Mutating a nanobody against a RelE/ParE family toxin

The starting design is a 113-residue nanobody (VHH) with no confidently predicted pose on its target, a type II toxin-antitoxin system RelE/ParE family toxin from Weissella confusa. Structures and binding changes alike are computed by a model that rates each variant's interface, and none is measured.

Target sequence: MPGEYEVNITNAFQNDLDEIHEYLSSNFSEEVTQRVMARLIADIERLETSPRLGIPLRNFHPELNTNAMRIVSEKHIIIYEIDEHCFVIDLLRLIRGERNYIQELFSK

Starting nanobody: QVQLVESGGGLVQPGRSLRLSCAASGYTSSDIFLAWYRQAPGKQRELVASIFRSGFTVYADSVKGRFTISRDNGKNTVYLQMNSLKPEDTAVYYCNVFRTRYWGQGTQVTVSS

Folding the sequences together gives this model.
């Protein structure tokens, strides 16, 4: 289903996705890994039609000067930005929910 | 620019097999994931199978165990092997790279007795 926005998957997001897959495959069954990866794909697809599905990151971290948004997908955090002028969603980071993602955002 | 050309569809009887191919060009690196989607008349396009850069695959429940996605990076080609086809698999099948807005024409698969 084509949405109003095009998703741009950054190199950082791609590397995060590879790390999450490795983590899931090493720690969980193939069935659990497939379910989580399928849900991540589904939630990314929903952003194409519902770009404001997430919550602004500044709602949780007002000290940060950022327009980034976050959504939770299967205990993972997808960090993205909306470019409303170009109708693009930049997928920035994908982080396991138990990690300190503030450090991850600014180190990569 | 990325171009996608799907092929391999046709009319087959239930229980038979088809192998779809997608030739992708105009990109310079391995992509995050490649996917097959399908769209039946009057329905929304749905994800059928995907394959990640790592080689991991994800399938819709309705095709799990019957369909297999694979890729050949040396030929810039992704495949969908469809076994034990059912009438409900009837649809136009599309491949996609980069989650782009650009889609090919697709390839029609019709499963009918």
């Amino acid at each position: 289903m084509p949405g109003e926005y095009e998703v741009n998957i950054t190199n950082a997001f791609q590397n995060d996705l590879d790390e999450i897959h490795e983590y899931l495959s090493s720690n969980f069954s193939e069935e659990v890994t497939q379910r989580v990866m399928a849900r991540l794909i589904a939630d990314i697809e929903r952003l194409e039609t519902s770009p404001r599905l997430g919550i602004p990151l500044r709602n949780f971290h007002p000290e940060l000067n950022t327009n980034a948004m976050r959504i939770v997908s299967e205990k993972h955090i997808i960090i993205y930005e909306i470019d409303e002028h170009c109708f693009v969603i930049d997928l920035l980071r994908l982080i396991r929910g138990e990690r300190n993602y503030i450090q991850e955002l600014f180190s990569k | 620019q990325v171009q996608l050309v799907e092929s391999g569809g046709g009319l087959v009887q239930p229980g038979r097999s088809l192998r779809l191919s997608c030739a992708a060009s105009g990109y310079t690196s391995s992509d995050i994931f490649l996917a097959w989607y399908r769209q039946a008349p009057g329905k929304q396009r749905e994800l059928v199978a995907s394959i990640f850069r790592s080689g991991f695959t994800v399938y819709a429940d309705s095709v799990k165990g019957r369909f297999t996605i694979s890729r050949d990076n040396g030929k810039n080609t992704v495949y969908l092997q469809m076994n034990s086809l059912k009438p409900e698999d009837t649809a136009v099948y599309y491949c996609n790279v980069f989650r782009t807005r650009y889609w090919g024409q697709g390839t029609q698969v019709t499963v009918s007795s």

Residues are numbered sequentially along each chain, without an antibody numbering scheme. Every mutation is in the nanobody, and each mutant is built on and compared with the baseline, the best design so far.

The first mutant is T100S in CDR3, where the threonine has no reliable contacts to describe. Computed binding is about level, and the baseline stays. The serine only grazes the target's E6 and V7, so the missing methyl seems to matter little.

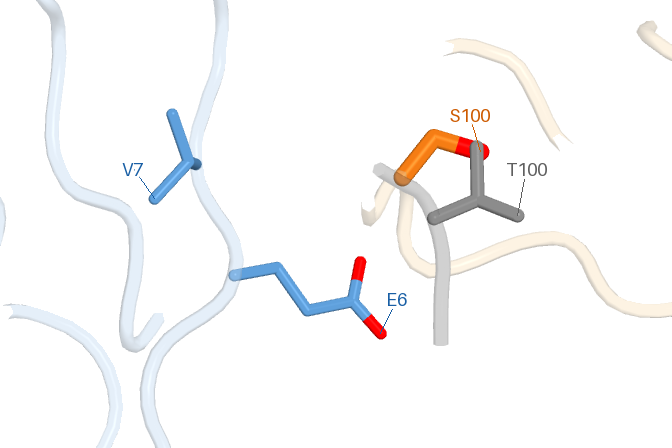
T100S near target E6 and V7, with the old side chain gray, the new one orange and target residues blue. The close-ups each come from a single predicted structure, whose polar contacts are dashed; some don't hold up in repeat predictions, and the text doesn't count them.

S54N changes a CDR2 serine whose partners are likewise unknown. It is predicted to strengthen binding and becomes the baseline. The design now has a defined pose, with N54 hydrogen-bonded to H21 on a target helix. The longer amide probably reaches a partner that serine cannot.

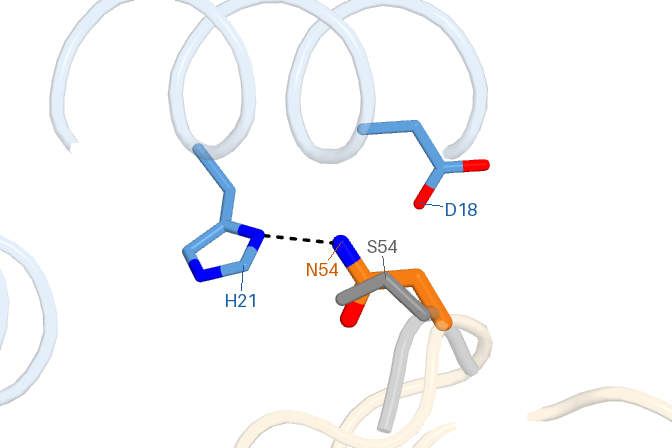
S54N with target D18 and H21.

D31N removes the charge from a CDR1 aspartate at the fringe of target Q14. The score hardly moves, and the mutation is set aside. N31 is just as peripheral, and although neighbouring I32 gains packing against the target's I9 and Q14, this brings no clear advantage.

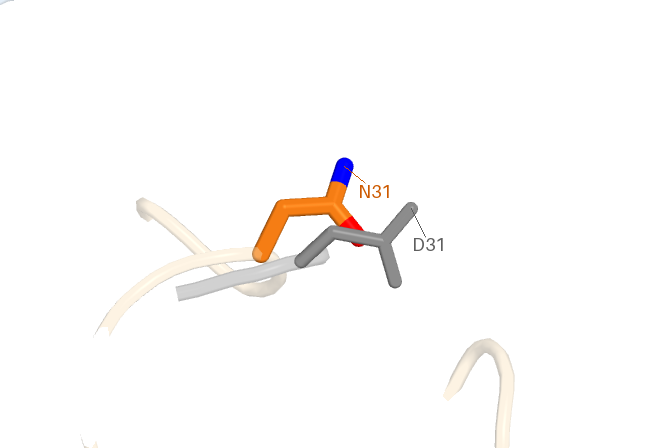
D31N, with no target residue close enough to draw.

N54V and F98I come together. N54 holds the bond to target H21, while F98 in CDR3 lies against the target's V7, I9, I44 and E45. Computed binding goes down sharply, and the pair is dropped. The pose is no longer reliable. Valine cannot form the side-chain hydrogen bond, and isoleucine may cover the nonpolar patch less well than a ring, but the two effects cannot be separated.

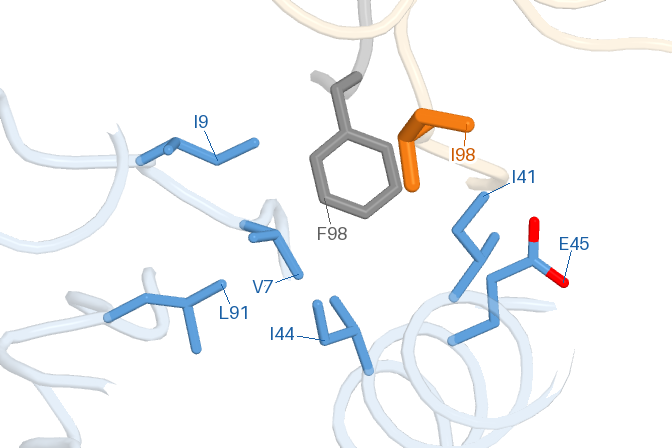
F98I among target V7, I9, I41, I44 and E45.

R53Y replaces a CDR2 arginine that forms a salt bridge with target D18, hydrogen-bonds to N15 and the Q14 backbone, and rests against Q14. This mutant is expected to be a much weaker binder and is not kept. The model cannot place it with confidence. Tyrosine has neither the charge nor the multiple hydrogen-bond donors that this polar patch appears to need.

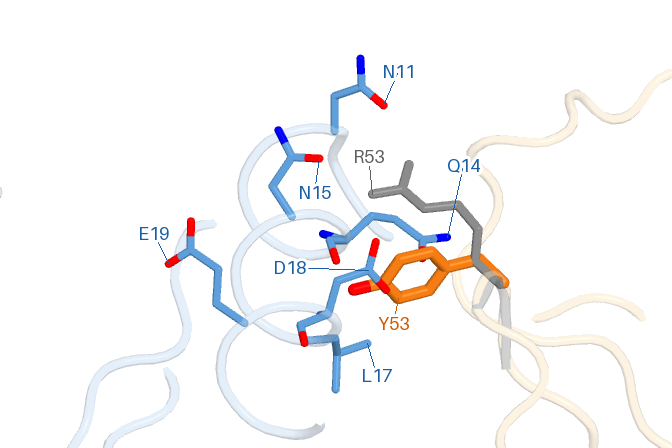
R53Y laid onto the earlier design's pose, near target Q14, N15 and D18.

R53K with F98W alters that same arginine and the phenylalanine over target V7, I9, I44 and E45. The pair is predicted to weaken binding, so the baseline holds. Again no dependable pose emerges. Lysine keeps the charge without arginine's forked hydrogen-bonding group, and tryptophan may be too bulky; either could be responsible.

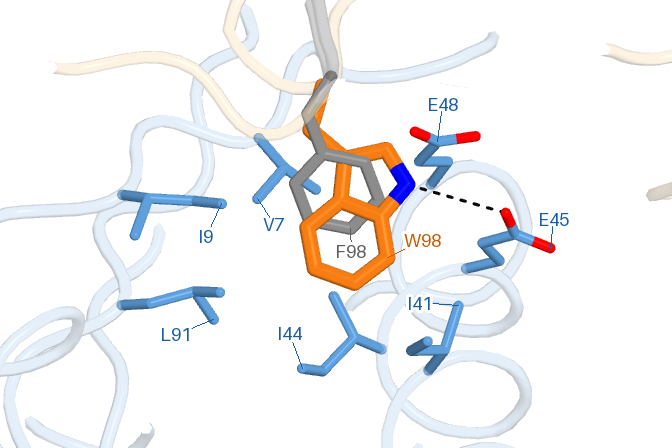
F98W among target V7, I9, I41, I44 and E45.

The next mutant combines F52R and R101V. F52 in CDR2 sits on the target's L17, M37 and I41. R101 in CDR3 packs and forms a salt bridge with target E6, and hydrogen-bonds to the C86 backbone. The mutant is far inferior by the score and is discarded. Its placement is uncertain. Putting a charge on a hydrophobic patch is a plausible cost, as is losing the salt bridge.

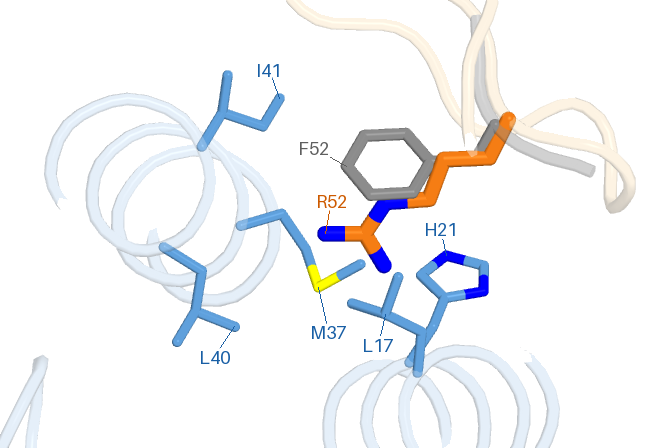
F52R laid onto the earlier design's pose, near target L17, M37 and I41.

F56P swaps out a CDR2 ring that covers the target's H21, T33, Q34 and M37. Computed binding falls steeply, leaving the baseline unchanged. The pose becomes unreliable, perhaps because proline both removes a broad packing surface and constrains the loop backbone.

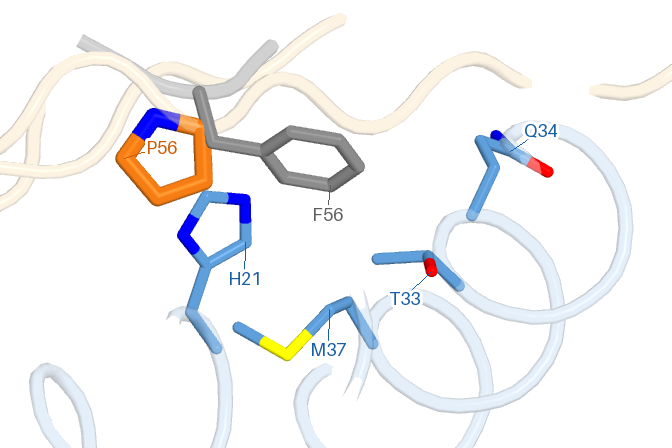
F56P with target H21, T33, Q34 and M37.

F33I and R99A change a CDR1 phenylalanine resting on target I41 and a CDR3 arginine that only brushes target E6, V7 and N8. Together they are expected to enhance affinity greatly, and both enter the baseline. I33 packs against target I9. A99 touches target V7 and E48 and makes a backbone-to-backbone hydrogen bond with V7, while F98 gives up its contacts with V7 and I9. Smaller side chains may let CDR3 settle against the target's strand, though this mutant does not divide the credit.

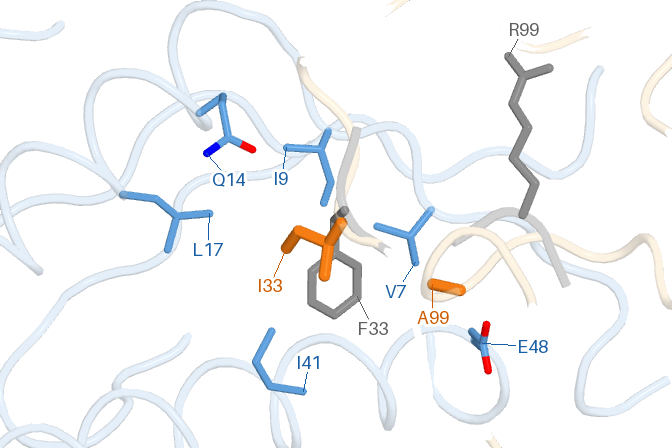
R99A and F33I, with the old binder laid onto the new pose, near target V7, I9, I41 and E48.

I32E puts an acid at a CDR1 position that has no consistent target contact in this baseline. Computed binding goes up, and the mutation is carried forward. E32 scarcely reaches target Q14, while I33 gains packing on target I41 and A99 loses it on E48. The benefit may be indirect, since the glutamate's own contacts do not explain it.

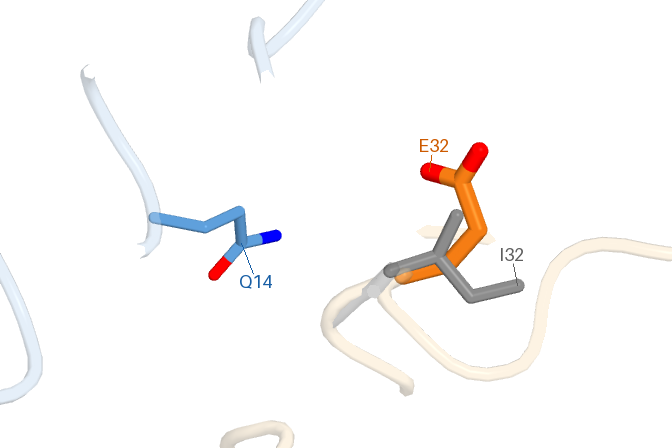
I32E beside target Q14.

R53F replaces the arginine that now hydrogen-bonds to target N11 and N15, leans on Q14 and pairs with D18. It is expected to reduce affinity substantially and is left behind. F53 packs against target Q14 and L17, and N54 picks up a hydrogen bond to D18, but I33 loses target I41. As with tyrosine, a ring seems a poor substitute for arginine's charged network.

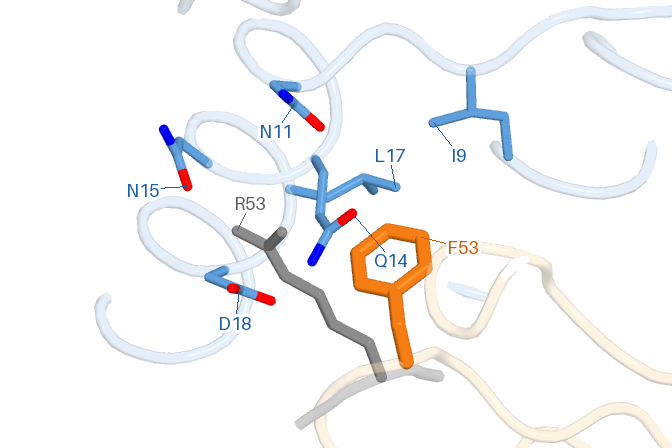
R53F with target N11, Q14, N15, L17 and D18.

N54T and A99R alter the asparagine bonded to target H21 and the alanine bonded to the V7 backbone. The result is expected to be a far weaker binder, and neither mutation stays. T54 still hydrogen-bonds to H21 and packs against it and D18, whereas R99 merely skims target E6, V7 and N8. Contacts from D31 to target Q14, framework Y37 to target E45, and R53 to target N11 also disappear. The lost backbone bond points toward the bulky arginine, although threonine may contribute.

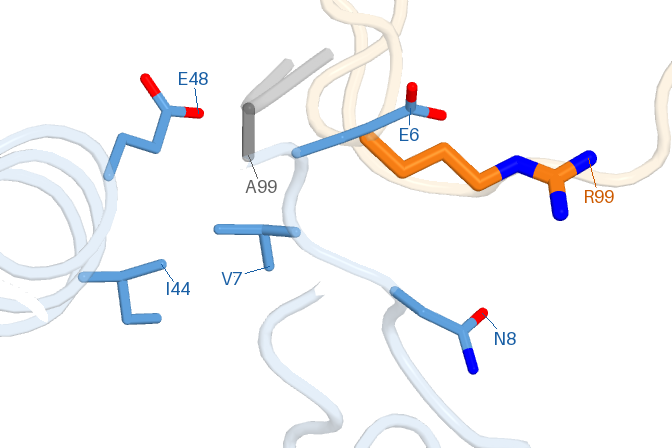
A99R near target E6, V7 and N8.

N54K changes the residue bonded to target H21 on its own. Computed binding goes down, so asparagine remains. K54 packs against target D18 and forms a salt bridge with it, giving up H21. R53 already pairs with D18, so a second positive charge there may be worth less than the lost bond.

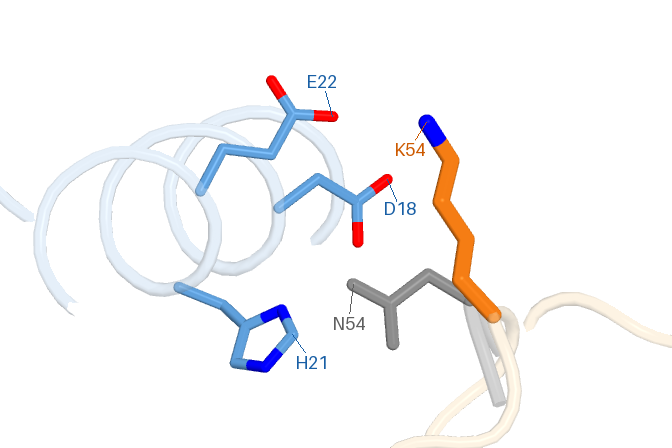
N54K with target D18, H21 and E22.

V58Y and R101Q replace a CDR2 valine on target M37 and A38 and an arginine that here only lightly touches target E4 and E6. The pair is predicted to weaken binding markedly and is not adopted. Y58 packs on target A38 and I41. Q101 lies along target G3 through E6, hydrogen-bonding to E48 and the G3 and Y5 backbones, and A99 regains E48. However, I33, Y37 and F56 lose their packing on target I41, E45 and T33, respectively. The new contacts may come at the price of a poorer fit on the helix.

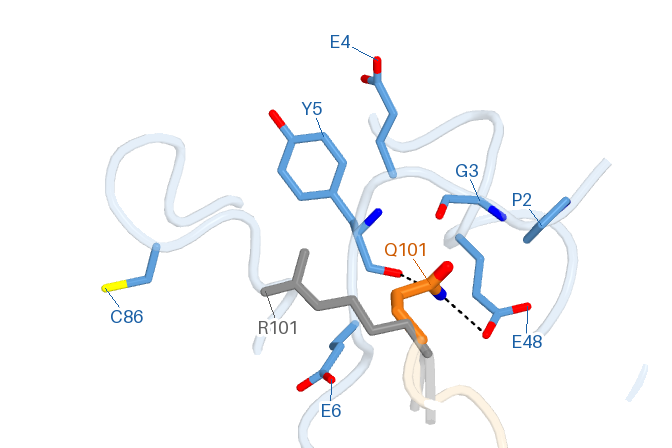
R101Q near target G3, E4, Y5, E6 and E48.

S50T and Y59Q change two CDR2 residues in marginal contact with the target, at I41 and Q34 respectively. This mutant is superior by the score and becomes the baseline. T50 packs against I41, while Q59 stays at the edge of Q34. Threonine's added methyl plausibly fills a small gap, but neither mutation is tested alone.

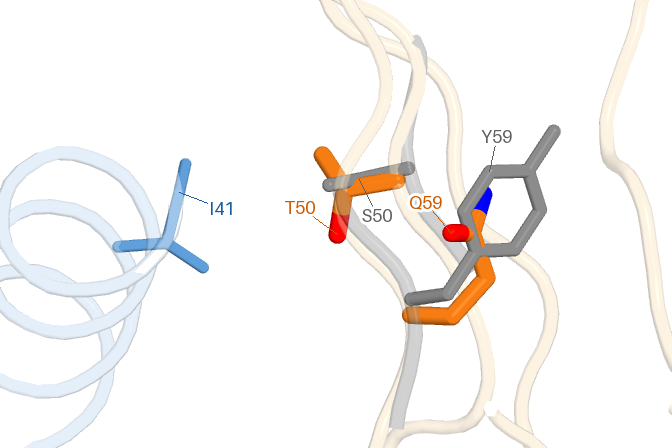
S50T and Y59Q, with target I41 drawn.

D31E lengthens a CDR1 residue whose backbone hydrogen-bonds to target Q14. Predicted affinity is essentially unchanged, and aspartate stays. E31 makes the same bond, as is reasonable for a main-chain contact.

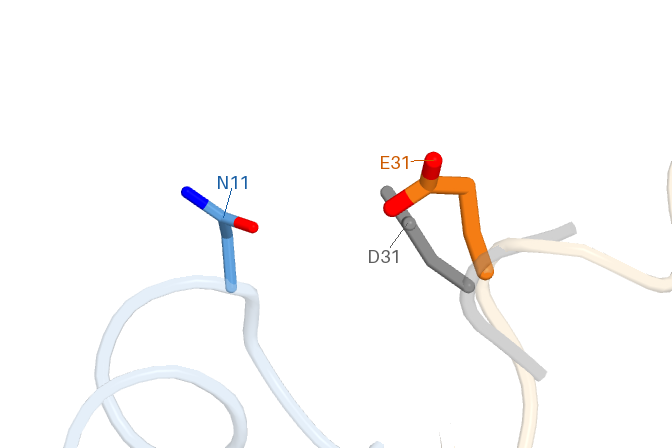
D31E near target N11.

V58F and A99G change the valine on target M37 and A38 and the alanine that packs and bonds with target V7. Computed binding holds roughly steady, and the baseline is retained. F58 extends its packing to target I41, while T50 loses that contact. G99 keeps the backbone bond without the packing on V7. Gains and losses may cancel, and glycine's retained bond fits a preference for small residues here.

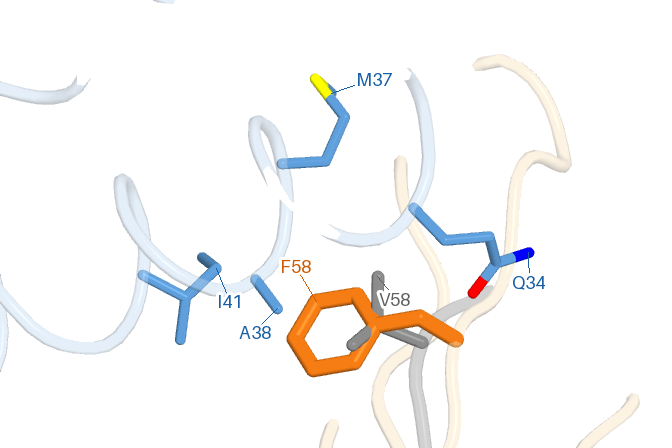
V58F with target Q34, M37, A38 and I41.

The best design carries I32E, F33I, S50T, S54N, Y59Q and R99A. It has a confidently modelled interface and is expected to be a much stronger binder than the start.

Final nanobody: QVQLVESGGGLVQPGRSLRLSCAASGYTSSDEILAWYRQAPGKQRELVATIFRNGFTVQADSVKGRFTISRDNGKNTVYLQMNSLKPEDTAVYYCNVFATRYWGQGTQVTVSS

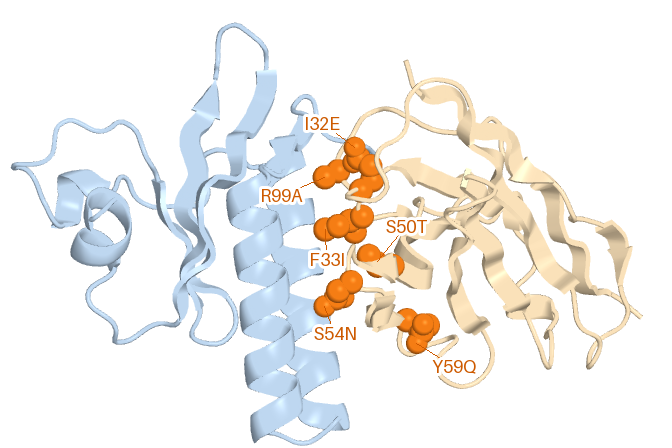
The final complex, with the target pale blue, the nanobody pale orange and side chains that differ from the start as orange spheres.

The predictions favor a binder that covers the target's hydrophobic face and secures its polar edges. On the face, the nanobody's F52 meets L17, M37 and I41, F56 spans H21, T33, Q34 and M37, and F98 covers I41, I44 and E45. These positions appear to suit phenylalanine, though only F56 is changed alone. Compact side chains fill in around them: I33 on target I9, T50 on I41, and V58 on M37 and A38.

At the edges, the predictions favor arginine at binder position 53 for target N11, Q14, N15 and D18, and asparagine at 54 for H21. A small residue at 99 seems to allow backbone pairing with target V7. In the final model, R101 also engages target G3, E4 and E6, and Y37 hydrogen-bonds to target E45. Binder position 31 tolerates conservative changes, and 32 does better with glutamate than isoleucine.

The changes to avoid are rings at binder position 53, lysine at 54, proline at 56 and, less certainly, bulk at 99 or charge at 52. Extra contacts at one position do not reliably improve computed binding when established ones are lost.